Single-residue variants of an antibody Fv against an EthD domain-containing protein

The target was an EthD domain-containing protein from Actinomycetes, with the sequence: MIKLVAVVRRKEDIGFEEFQHLWCEEHPQLVLQMPGVRRYSQNLAFEGRTRTWPLDGVAEVWFDDKRAVREAFASEAGAAATEHEKTFAGEVTWFLAEEIAYERGTEQ

The starting Fv, numbered sequentially along each chain, was: VH: EVTLKESGPALVKPTQTLTLTCTFSGFSLTTEGAAVGWIRQPPGKALEWLANIYYIDKKFYNPSLKNRLTISKDTSKNQVVLTMTNMDPVDTATYYCARIRIFAFDVWGQGTMVTVSS VL: DIQMTQSPSSLSASVGDRVTITCLASEDNRYFVAWYQQKPGKAPKLLIYAADDLQSGVPSRFSGSGSGTDYTLTISSLQPEDFATYYCQQGTYKSSTFGGGTKVEIK

Every structure and binding outcome described here was computationally predicted, and none was measured.

The first trial changed L:Asp52 to Leu, and the variant was predicted to bind worse than the template, meaning the best design so far (H: and L: mark the binder's heavy and light chains, and target residues have no prefix). This CDR-L2 aspartate had formed salt bridges with Lys66 and Arg70 on a target helix. Leucine is similar in size but uncharged, and the variant could not be placed reliably on the target, probably because those charge pairs were lost.

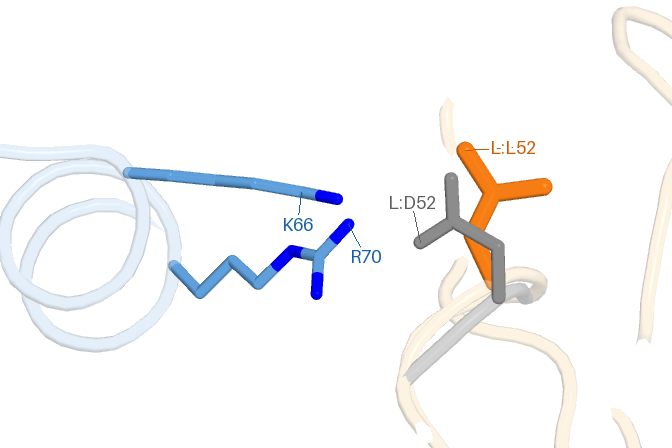
L:Asp52 to Leu, overlaid on the template's pose near Lys66 and Arg70, with the old side chain gray, the new one orange and target residues blue. The close-ups each come from a single predicted structure, whose polar contacts are dashed; the text follows the consensus of the predictions, so the two can differ.

Changing L:Phe32 to Leu in CDR-L1 weakened the modelled interaction. The phenylalanine had rested against Phe73 and Ala74, whereas the leucine variant had no well-defined binding position. Hydrophobic character alone seemed insufficient here, perhaps because a flat ring covers this patch better than a branched side chain.

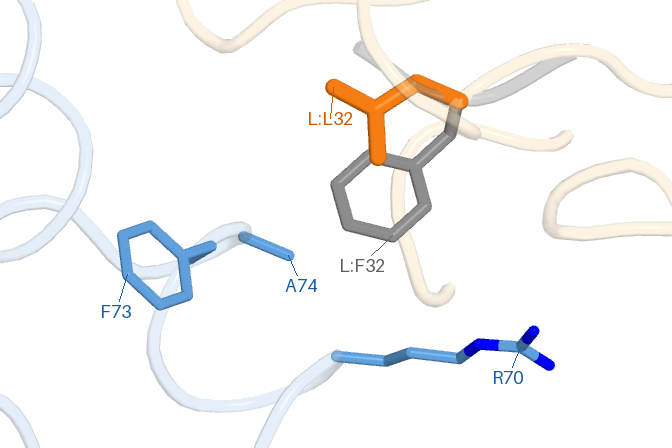
L:Phe32 to Leu, overlaid on the template's pose, with Arg70, Phe73 and Ala74.

L:Arg30 to Ser, also in CDR-L1, was expected to reduce affinity. Arginine had both lain against Phe73 and formed a salt bridge with Glu85. Serine lacks the length for the first role and the charge for the second, which may explain why no dependable complex emerged.

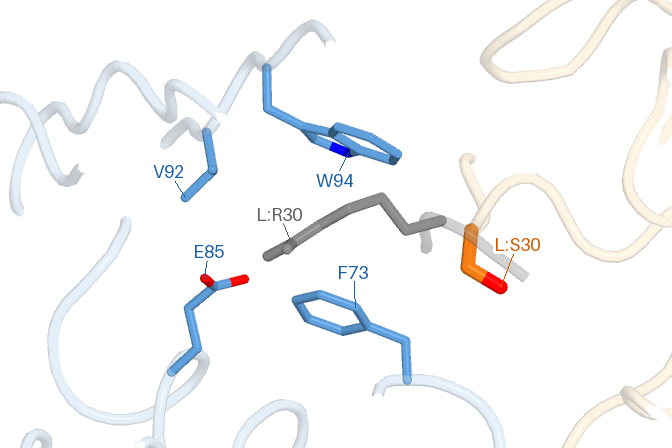
L:Arg30 to Ser, with Phe73, Glu85, Val92 and Trp94.

In CDR-L3, L:Tyr93 to Val was inferior by the score. The tyrosine had packed against Glu76 and Ala79, and with valine the placement of the Fv became uncertain. A short, branched side chain probably could not span the same helical surface.

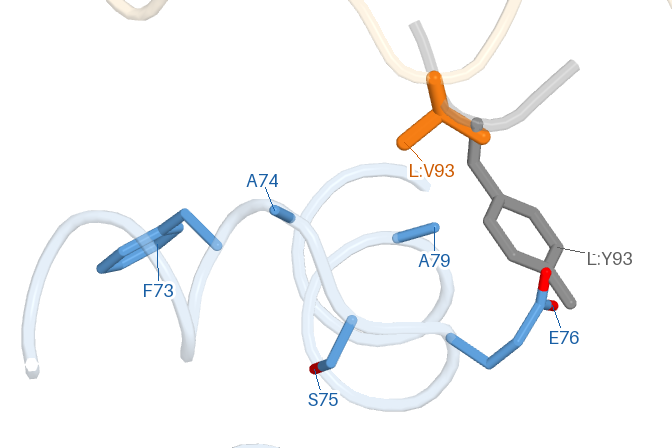
L:Tyr93 to Val beside target residues including Glu76 and Ala79.

With L:Tyr93 to Lys, the Fv was again predicted to bind worse. Lysine could in principle have paired with Glu76, but no reliable arrangement was found. The possible charge pair apparently did not make up for the ring's packing on Glu76 and Ala79.

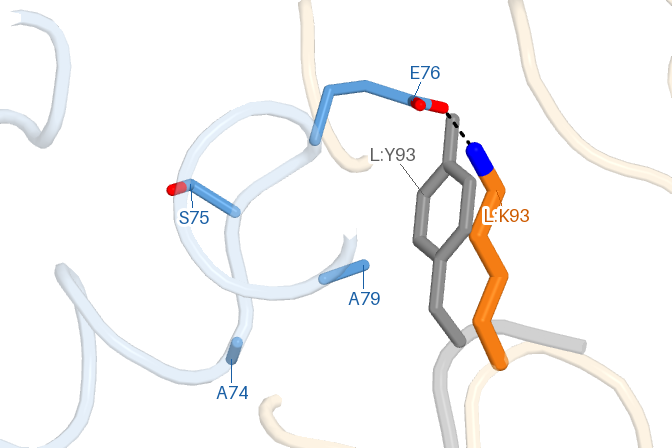
L:Tyr93 to Lys, with Ala74, Ser75, Glu76 and Ala79.

The next trial, L:Arg30 to His, gave a weaker modelled interaction. Histidine offered a ring that might have met Phe73, but it is shorter than arginine and mostly neutral, making it a poor partner for Glu85. The complex was too uncertain for new contacts to be assigned.

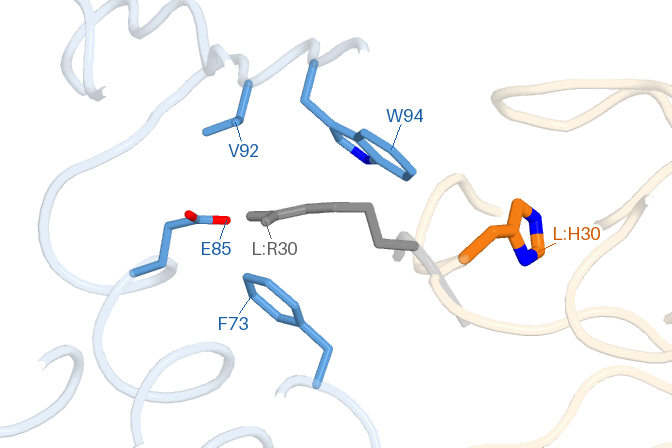
L:Arg30 to His near Phe73, Glu85, Val92 and Trp94.

L:Tyr31 to Lys in CDR-L1 was expected to lower affinity. The tyrosine had made no consistent contact with the target in this template, yet the lysine variant lacked a clear binding position. Lost contacts therefore did not explain the result, although the added positive charge may have been unfavorable.

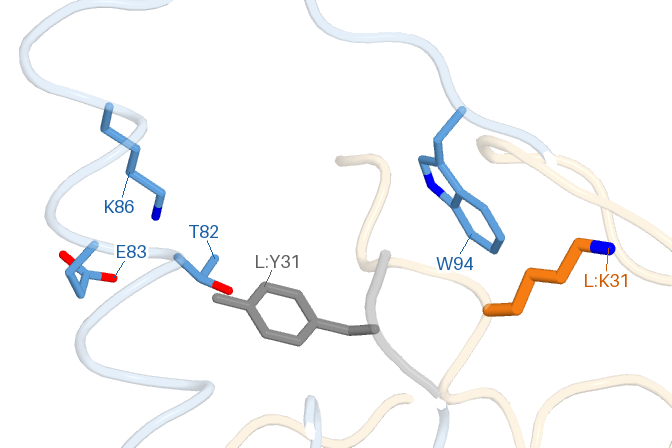
L:Tyr31 to Lys, overlaid on the template's pose, with Thr82, Glu83, Lys86 and Trp94.

By the score, L:Arg30 to Asn was inferior to the template. Asparagine can form hydrogen bonds, but its short, neutral side chain was unlikely to replace either the salt bridge to Glu85 or the packing on Phe73. The prediction gave no trustworthy complex.

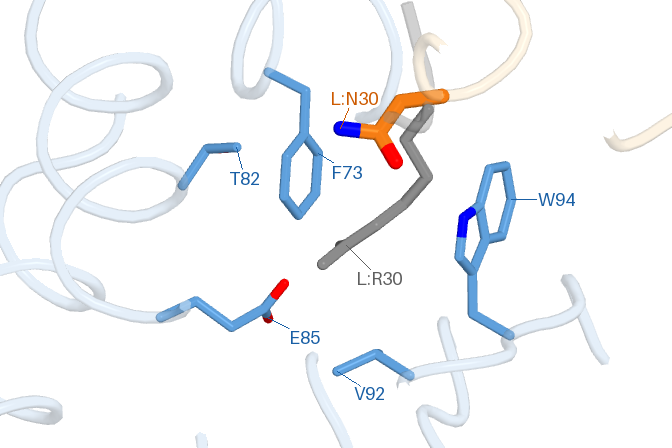
L:Arg30 to Asn among target residues including Phe73, Thr82 and Glu85.

When L:Asp53 was changed to Tyr in CDR-L2, the modelled interaction got weaker. Like its neighbor L:Asp52, this aspartate had paired with Lys66 and Arg70, and without it the Fv was not convincingly positioned. Both acids thus appeared to matter, though the bulk of tyrosine could also have contributed.

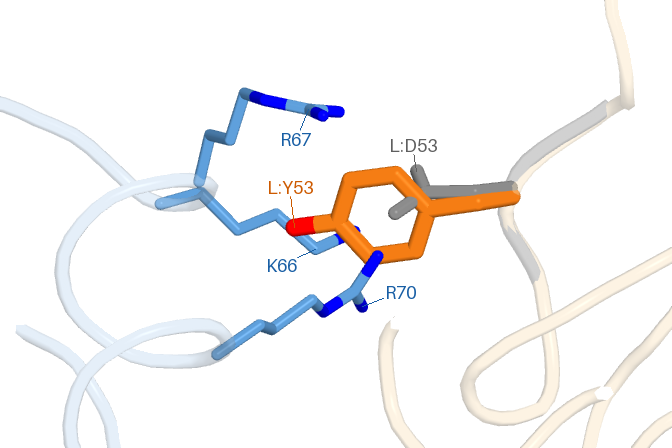
L:Asp53 to Tyr, overlaid on the template's pose, with Lys66, Arg67 and Arg70.

L:Asn29 to Gln in CDR-L1 left predicted binding about the same, and the starting design remained the template. Asparagine had only grazed Thr82, and the longer glutamine made no persistent contact, suggesting a peripheral position. Elsewhere, H:Ile102 gained packing against Glu71, while the backbone hydrogen bond from L:Ala50 to Arg70 was lost.

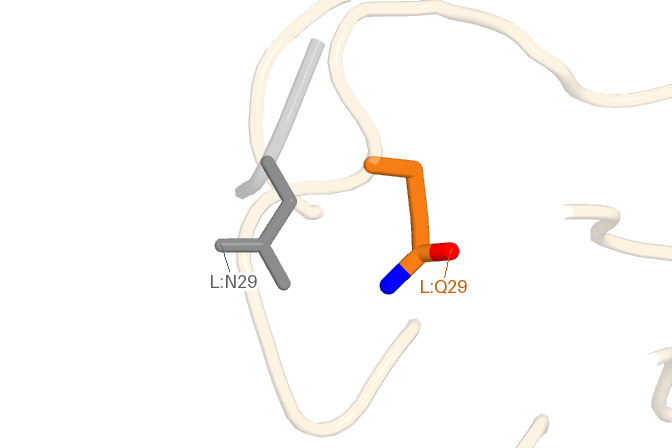
L:Asn29 to Gln, with the template overlaid on the variant's pose and no target residue near enough to draw.

The variant carrying L:Arg30 to Tyr was predicted to bind worse. Tyrosine is large and could plausibly have packed on Phe73, but it has no positive charge for Glu85, and the binding geometry was left unresolved. Together with serine, histidine and asparagine, it suggested that this site favored arginine's combination of reach and charge.

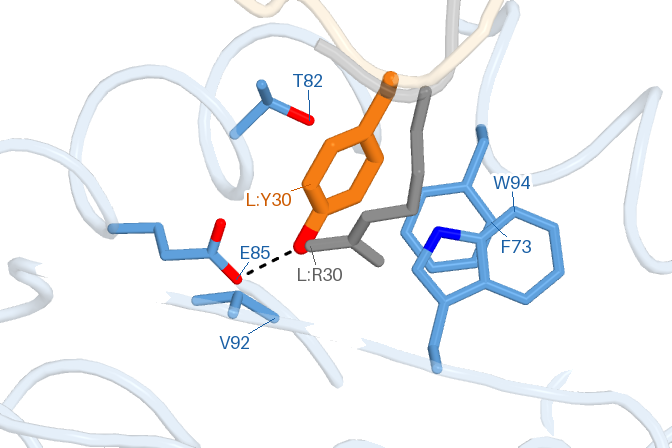
L:Arg30 to Tyr, with target residues including Phe73, Glu85 and Trp94.

Reduced affinity was expected for L:Tyr93 to Asn. The small amide kept some polarity but offered little surface to Glu76 and Ala79, and the variant had no settled position on the target. Since valine and lysine had also fallen short, the broad aromatic side chain was probably what suited this site.

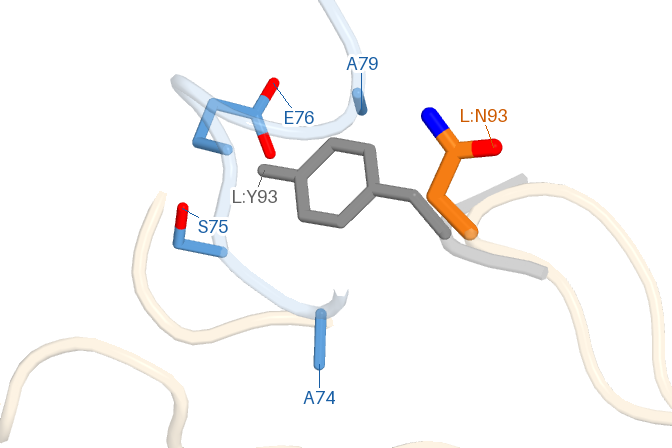
L:Tyr93 to Asn near Ala74, Ser75, Glu76 and Ala79.

In CDR-H3, H:Phe103 to Leu was predicted to bind better, and this variant became the template. Leucine kept the packing on Ala74 that phenylalanine had provided. In addition, H:Ile102 came against Glu71 and L:Tyr93 against Ser75, while L:Ala50 lost its backbone hydrogen bond to Arg70. The smaller hydrophobic side chain may have let the neighboring loops fit more closely. The same shifts at H:Ile102 and L:Ala50 had accompanied L:Asn29 to Gln without benefit, so they were unlikely to be the whole explanation.

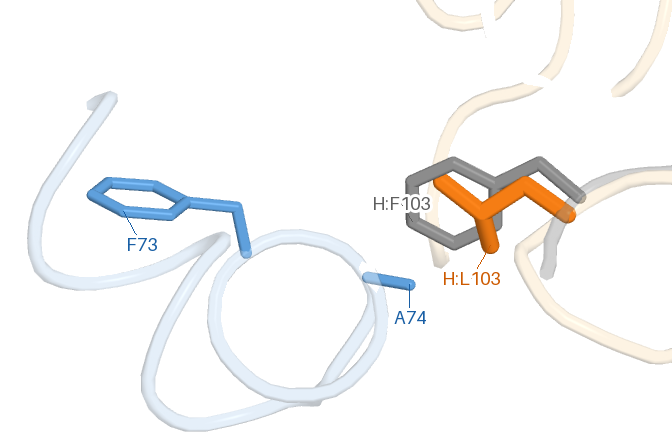
H:Phe103 to Leu, with Phe73 and Ala74.

H:Ile56 to Asn in CDR-H2 strengthened the modelled interaction and was carried forward alongside H:Leu103. In the template, isoleucine had made only marginal contact with Glu76, whereas asparagine formed a hydrogen bond to it. An amide can donate a hydrogen bond to a carboxylate and a hydrocarbon cannot, so the gain probably came from giving this acid a polar partner of similar size to isoleucine.

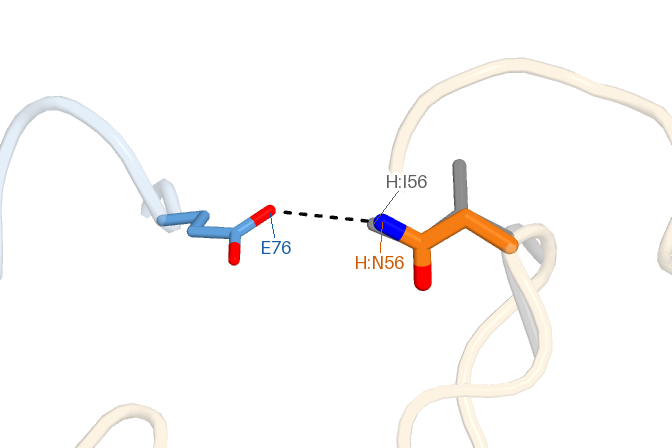
H:Ile56 to Asn beside Glu76.

L:Tyr31 to Glu was expected to enhance affinity, and it joined both heavy-chain changes in the template. By this stage the tyrosine lay against Trp94, on a target strand. Glutamate preserved that contact and added a salt bridge to Arg70. Nearby, L:Arg30 gained packing and a hydrogen bond with Thr82, and the backbone hydrogen bond from L:Ala50 to Arg70 returned. The contrast with lysine suggested a preference for negative charge within reach of Arg70, although lysine had been tested on an earlier template.

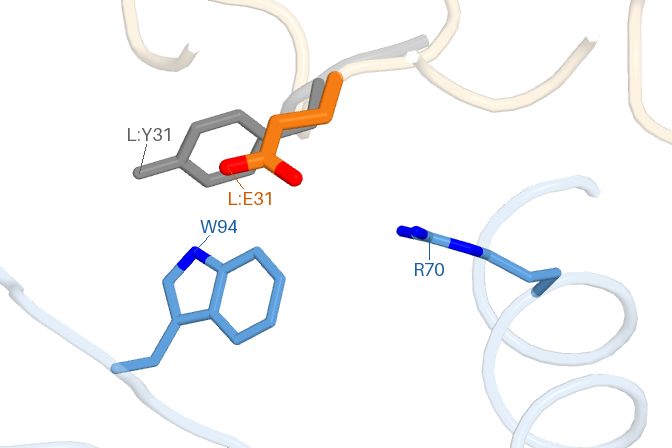
L:Tyr31 to Glu, with Arg70 and Trp94.

Changing H:Ile102 to Glu in CDR-H3 made the modelled interaction far weaker, and the change was not kept. Isoleucine had packed against Arg67, Arg70 and Glu71. Glutamate still lay against Arg70 and even formed a salt bridge with it, but it gave up the other packing and brought a negative charge close to Glu71. The L:Ala50 backbone hydrogen bond to Arg70 also disappeared. Repulsion and lost packing probably outweighed the new charge pair, particularly as Arg70 already had acidic partners in the light chain.

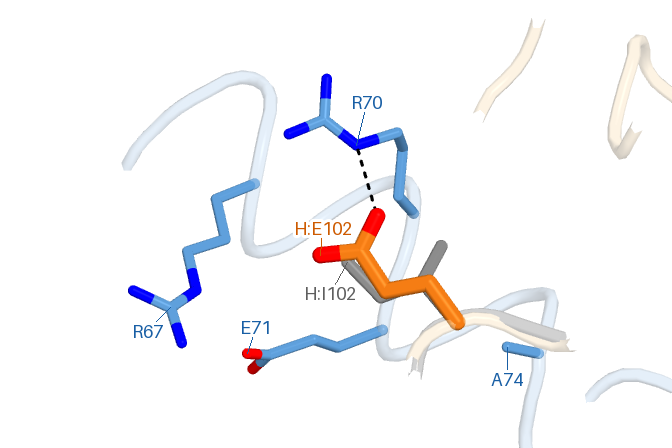
H:Ile102 to Glu, with Arg67, Arg70, Glu71 and Ala74.

The best design overall combined H:Phe103 to Leu, H:Ile56 to Asn and L:Tyr31 to Glu. It was predicted to bind far better than the starting Fv, and its interface was modelled with moderate confidence. Its sequence was: VH: EVTLKESGPALVKPTQTLTLTCTFSGFSLTTEGAAVGWIRQPPGKALEWLANIYYNDKKFYNPSLKNRLTISKDTSKNQVVLTMTNMDPVDTATYYCARIRILAFDVWGQGTMVTVSS VL: DIQMTQSPSSLSASVGDRVTITCLASEDNREFVAWYQQKPGKAPKLLIYAADDLQSGVPSRFSGSGSGTDYTLTISSLQPEDFATYYCQQGTYKSSTFGGGTKVEIK

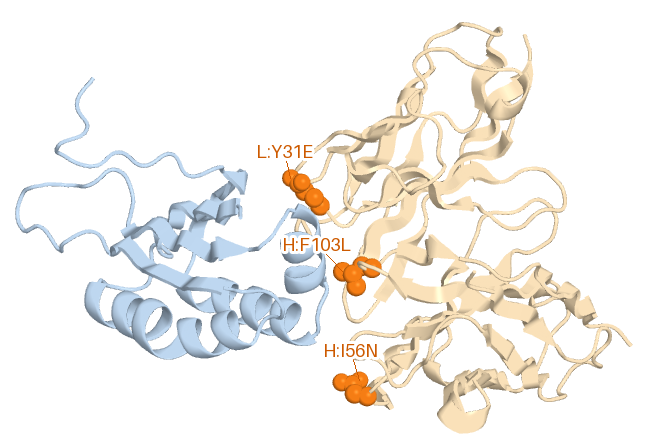
The whole final complex, with the target pale blue, the binder pale orange and side chains that differ from the start as orange spheres.

Taken together, the predictions favored a binder that met the target's Lys66 and Arg70 with acids at L:52 and L:53, with a glutamate at L:31 also reaching Arg70. They favored arginine at L:30 to span Phe73, Thr82 and Glu85, an aromatic ring at L:32 over Phe73 and Ala74, and another at L:93 along Ser75, Glu76 and Ala79. In the heavy chain, aliphatic residues suited CDR-H3, with H:Ile102 against Arg67, Arg70 and Glu71 and H:Leu103 against Ala74. Glu76 was better served by a hydrogen-bond donor at H:56 than by a hydrophobic residue. The final model also showed a salt bridge from H:Lys58 to Glu76, a hydrogen bond from framework L:Tyr49 to Arg67, and H:Arg101 close to the like charge of Arg67, but these positions were not varied. The predictions argued against removing the CDR-L2 acids or L:Arg30, replacing the rings at L:32 and L:93 with nonaromatic side chains, placing a positive charge at L:31, or introducing an acid at H:102 beside Glu71.